Designing a minibinder against a Microbulbifer aldehyde-activating protein

A phenylalanine ends the target chain, and side chains from all three helices of a 66-residue minibinder gather around it. The target is an aldehyde-activating protein from Microbulbifer.

Target sequence: MKPFGSCHCGNIPLEVARLPTEVTSCNCSLCRRYAGLWAYYEPSEVNIHYQNPVKSFYIWGDRDIEHHRCHSCGCLTHHITTDKCPVKRIAVNARMAAPELLKNLKIRQVDGASF

Starting binder sequence: QSDPDRGFELMMRWFPPIHFRKLLRGFRAYREAEARGDLDSLAPEDRRVYERMMAQGRRILAEEAQ

All structures and effects described here come from computation, not from experiment. Each mutant is made from the incumbent, the best design up to that point. Residues belong to the binder unless marked as the target's.

Q: Is the Pro16Ile mutant predicted to bind less well than the starting design?

A: No, about as well, so proline stays. In the loop after helix 1, Pro16 rests on target Thr24 and Cys26. Isoleucine instead meets target Tyr40, Ile65 and Arg89, but neighbouring Pro17 loses the first two of these, so gains and losses may cancel.

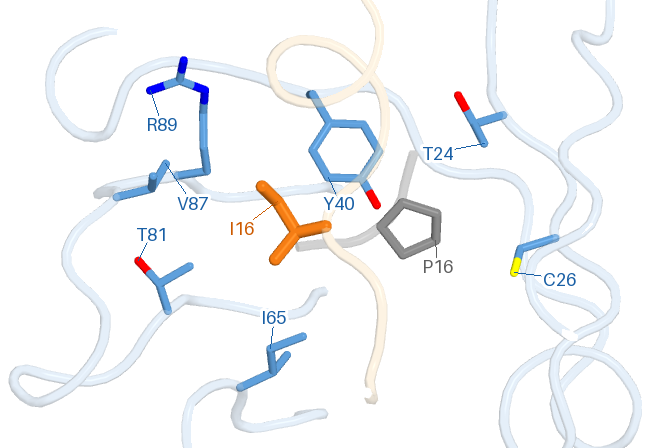
Pro16Ile, with the old side chain gray, the new one orange and target residues blue, including Thr24, Cys26, Tyr40 and Ile65. The close-ups each come from a single predicted structure, whose polar contacts are dashed; only those that persist from model to model count as bonds in the text.

Q: Good or bad for predicted binding: Leu23Glu?

A: Bad. Leu23, in helix 2, lies against target Phe115, the terminal phenylalanine. The glutamate cannot be placed reliably, but a charged group is probably a poor substitute for hydrocarbon beside that ring.

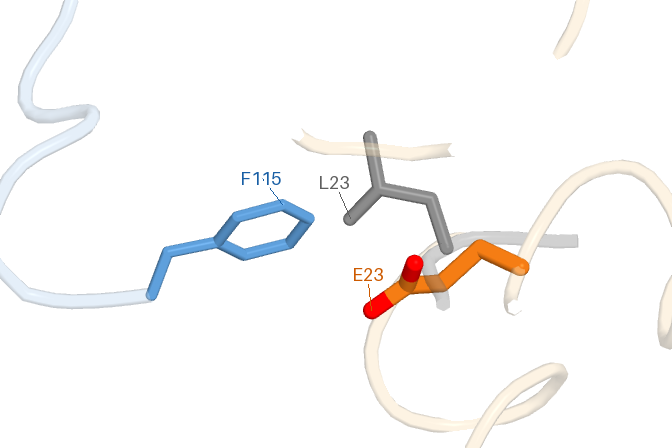
Leu23Glu beside target Phe115.

Q: Is modelled complex formation favoured or disfavoured by Arg52Ser?

A: Favoured, and this mutant becomes the incumbent. In helix 3, arginine leans on target Ser114 and Phe115. Serine keeps the phenylalanine contact and hydrogen-bonds to target Ser114, as Gln56 now does too. A short polar side chain seems to fit the target's tail more comfortably.

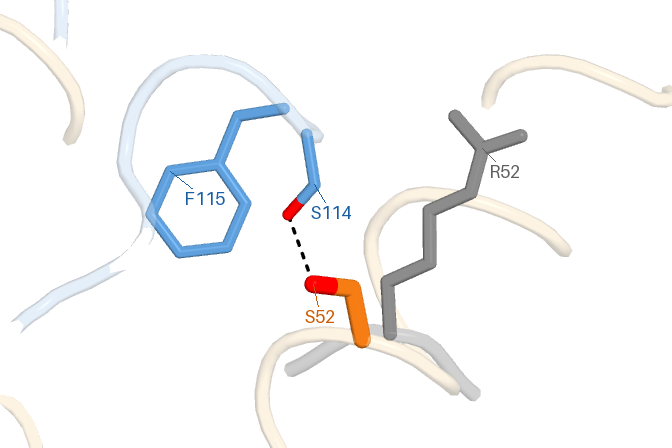
Arg52Ser with target Ser114 and Phe115.

Q: Would Arg59Lys be expected to bind less well than the incumbent?

A: Yes, less well. Arg59, in helix 3, hydrogen-bonds to the backbone of target Gln109, whereas lysine finds no lasting partner. Both are positive, so arginine's reach and hydrogen-bonding geometry probably matter more than its charge.

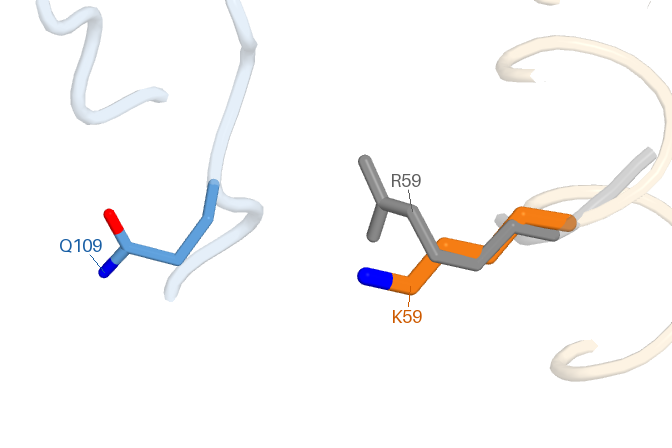
Arg59Lys near target Gln109.

Q: Is Glu64Tyr good or bad for computed binding?

A: Bad. Late in helix 3, Glu64 forms a salt bridge with target Arg108 but sits near the like charge of target Glu22. Tyrosine gives up the bridge, hydrogen-bonds to that glutamate and touches target Lys106. These plausible contacts leave the decline unexplained.

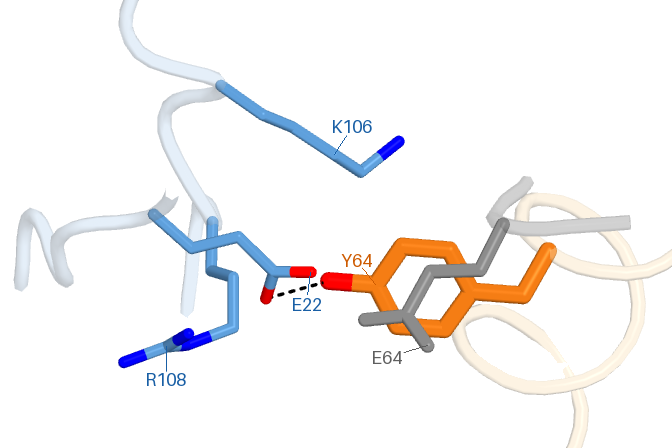
Glu64Tyr among target Glu22, Lys106 and Arg108.

Q: Does Glu64Gly favour or disfavour the modelled complex?

A: Neither, and glutamate is kept. Glycine only grazes target Lys106, shedding both the attraction to target Arg108 and the repulsion from target Glu22. The two may offset each other, which suggests that losing the bridge was not tyrosine's whole problem.

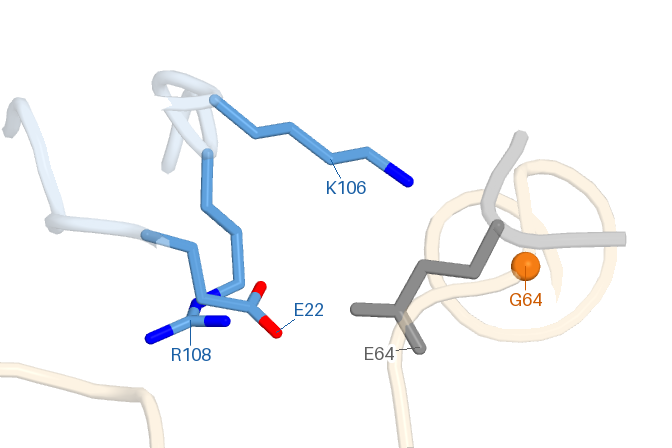
Glu64Gly with target Glu22, Lys106 and Arg108.

Q: Is a mutant with Pro17His and Glu64Asp predicted to bind less well than the incumbent?

A: Yes, less well. At the start of helix 2, Pro17 nestles against target Tyr40, Ile65 and Thr81, while histidine merely brushes target Ile65 and Arg89. The new aspartate forms salt bridges with target Lys106 and Arg108. Lost proline packing is the likelier cause, though neither mutation is tested alone.

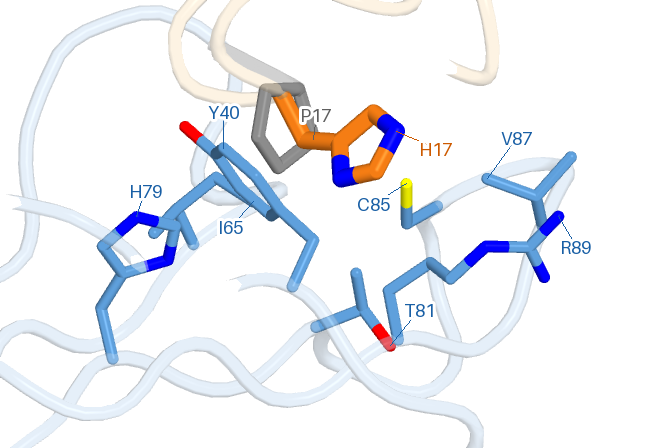
Pro17His amid target Tyr40, Ile65, Thr81 and Arg89.

Q: Good or bad for expected binding: Lys22Asp?

A: Very bad. Lys22, in helix 2, hydrogen-bonds to the backbone of target Phe115. The aspartate's position is uncertain, but it cannot donate that bond and may be repelled by the carboxylate ending the modelled target chain.

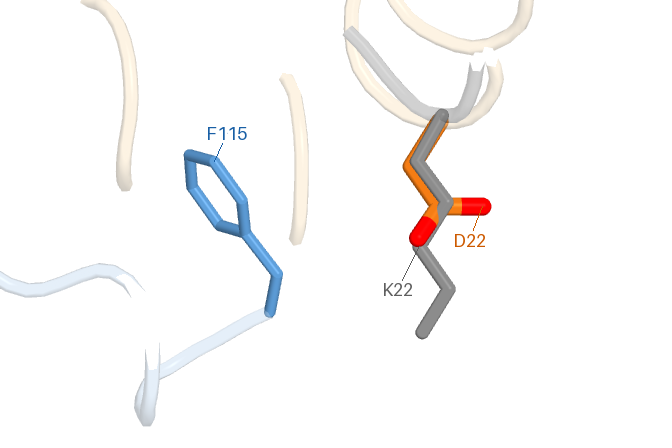
Lys22Asp near target Phe115.

Q: Is predicted complex formation favoured or disfavoured by Pro17Gln with Arg59Pro?

A: Disfavoured. Glutamine still contacts target Tyr40 and Thr81 but trades target Ile65 for Arg89. Proline at 59 loses the bond to target Gln109 and may distort helix 3, where Glu64 also loses its salt bridge. Either mutation could be responsible.

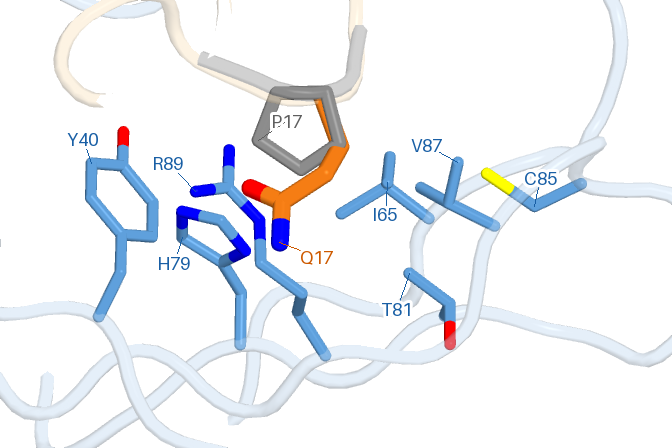
Pro17Gln amid target Tyr40, Ile65, Thr81 and Arg89.

Q: Would Phe15Ala be expected to bind less well than the incumbent?

A: No, it is predicted to bind better and is carried forward. In the loop, Phe15 presses on target Val110 and Phe115, which alanine hardly reaches. However, Trp14 gains a backbone hydrogen bond to target Tyr40, and Pro16 meets target Cys31. Removing the ring may let the loop settle more closely.

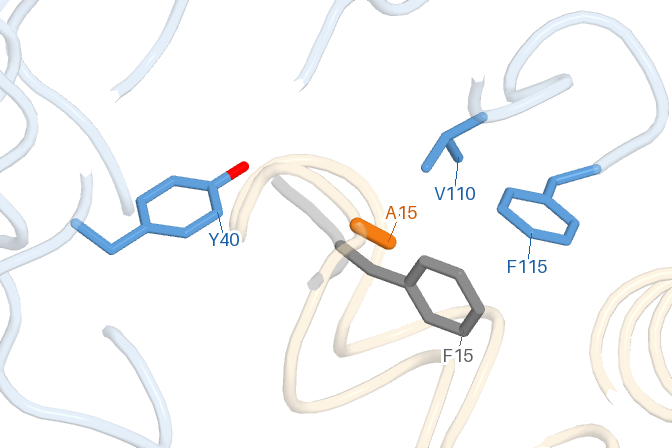
Phe15Ala with target Tyr40, Val110 and Phe115.

Q: Is Leu10Val good or bad for modelled binding?

A: Neither, so leucine remains. Neither side chain holds a contact with the target from this helix 1 position, which probably explains the indifference.

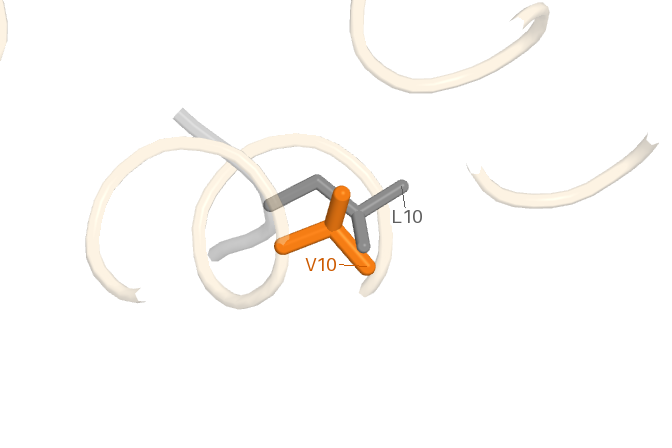
Leu10Val, with no target residue close enough to draw.

Q: Do Met11Phe and Phe20Ile together favour or disfavour the computed complex?

A: They disfavour it. In helix 1, Met11 only skims target Phe115, while phenylalanine lies against both it and target Val110. In helix 2, replacing Phe20 with isoleucine keeps target Val87 and exchanges target Arg89 for Pro86. Trp14 and Gln56 each lose a hydrogen bond, which may outweigh the added packing, but the two mutations' effects cannot be separated.

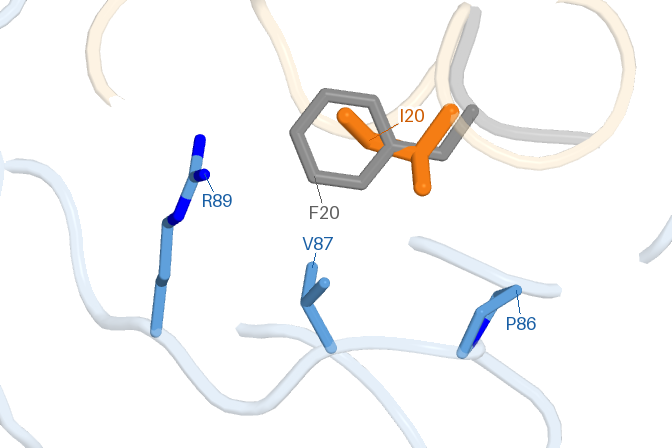
Phe20Ile against target Pro86, Val87 and Arg89.

Q: Is His19Phe with Phe20Ser predicted to bind less well than the incumbent?

A: No, about as well, and neither is adopted. In helix 2, phenylalanine keeps His19's contacts with target Cys28, Gly112 and Phe115, losing target Cys26. Serine at 20 touches only target Val87. A ring at 20 looks dispensable, unless one mutation compensates for the other.

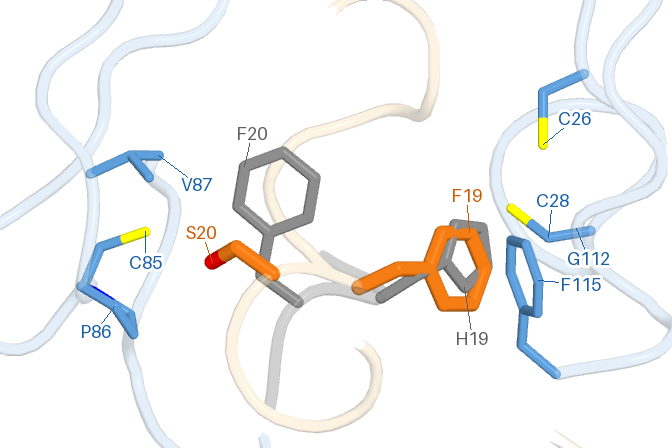
His19Phe and Phe20Ser with target Cys26, Cys28, Val87, Gly112 and Phe115.

Q: Good or bad for predicted binding: Gln56Met?

A: Bad, by a wide margin. From helix 3, Gln56 hydrogen-bonds to target Ser114 and to the backbone of target Asp111. Methionine touches target Val110, Asp111 and Phe115 but makes neither bond. Nonpolar contact apparently cannot replace an amide that satisfies these polar groups.

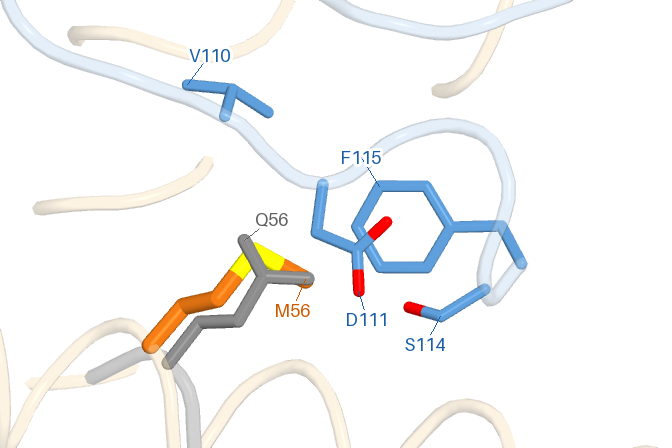
Gln56Met among target Val110, Asp111, Ser114 and Phe115.

Q: Is modelled complex formation favoured or disfavoured by Ser52Glu?

A: Disfavoured. Glutamate lies against target Ser114 and Phe115, but the hydrogen bonds to that serine from positions 52 and 56 both disappear. It also brings negative charge close to target Asp111, so size and repulsion may both contribute.

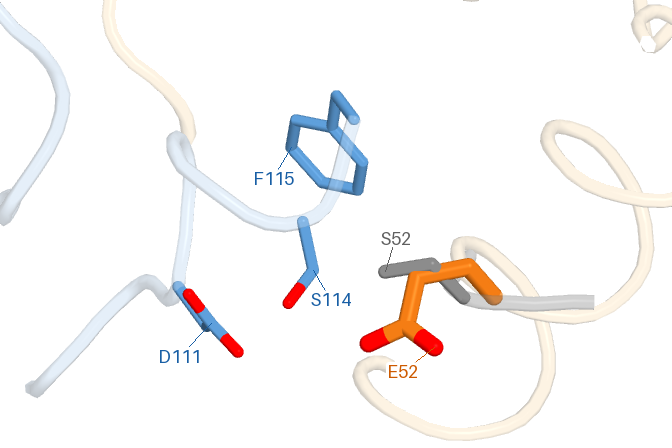
Ser52Glu near target Asp111, Ser114 and Phe115.

Q: Would Asp3Glu with Phe20Ala be expected to bind less well than the incumbent?

A: No, predicted binding improves, and both are carried forward. Position 3, in helix 1, has no stable target contact with either residue. Alanine at 20 keeps target Val87 and swaps target Arg89 for Pro86, which Arg21 now touches in place of Leu24. A closer fit of helix 2 is plausible, though alanine's effect is not isolated.

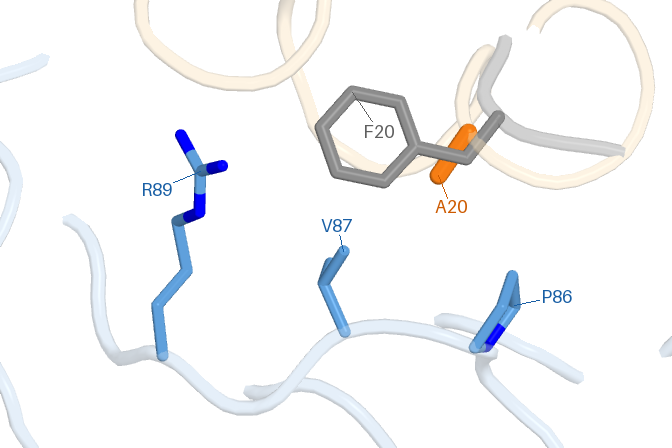
Phe20Ala against target Pro86, Val87 and Arg89.

Q: Is Ser52Arg good or bad for computed binding?

A: Bad, so serine stays. The restored arginine still touches target Phe115 and bonds to the backbone of target Ser114. However, Val49 leaves target Phe115 and Trp14 loses its bond to target Tyr40. As with glutamate, a long side chain may crowd this spot.

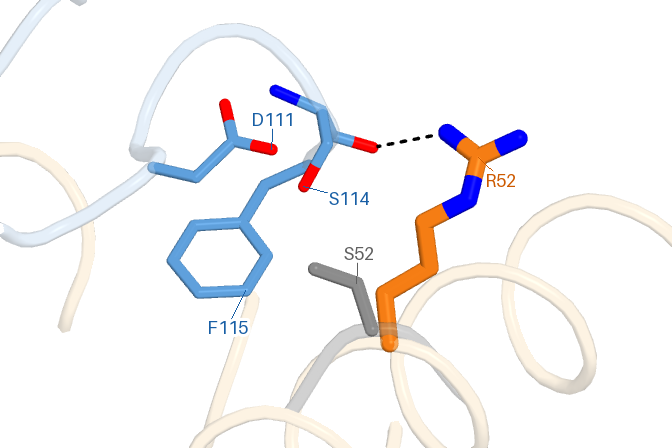
Ser52Arg near target Asp111, Ser114 and Phe115.

The best design overall carries Asp3Glu, Phe15Ala, Phe20Ala and Arg52Ser. It is predicted to bind far better than the start, with a confidently modelled interface.

Final binder sequence: QSEPDRGFELMMRWAPPIHARKLLRGFRAYREAEARGDLDSLAPEDRRVYESMMAQGRRILAEEAQ

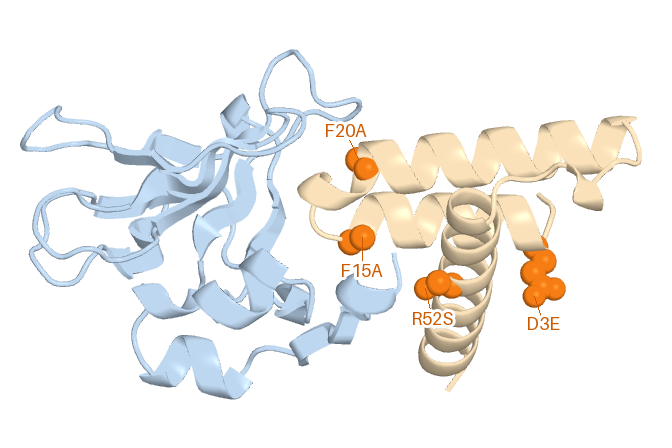
The final complex, with the target pale blue, the binder pale orange and side chains that differ from the start as orange spheres.

The predictions favour a binder that surrounds target Phe115 with nonpolar side chains, such as Leu23 and Val49, while hydrogen-bonding to the stretch before it through a small serine at 52, glutamine at 56 and arginine at 59. They also favour keeping lysine at 22 and probably proline at 17. Trp14's backbone hydrogen bonds and Arg21's salt bridges to target Asp62 and Asp64 support the modelled interface too, although neither position is varied.

Alanine is preferred to phenylalanine at 15 and, less certainly, at 20. The predictions argue against acidic residues at 22, 23 and 52 near the target's tail, long side chains at 52, tyrosine at 64, and trading the hydrogen bonds at 56 for nonpolar packing.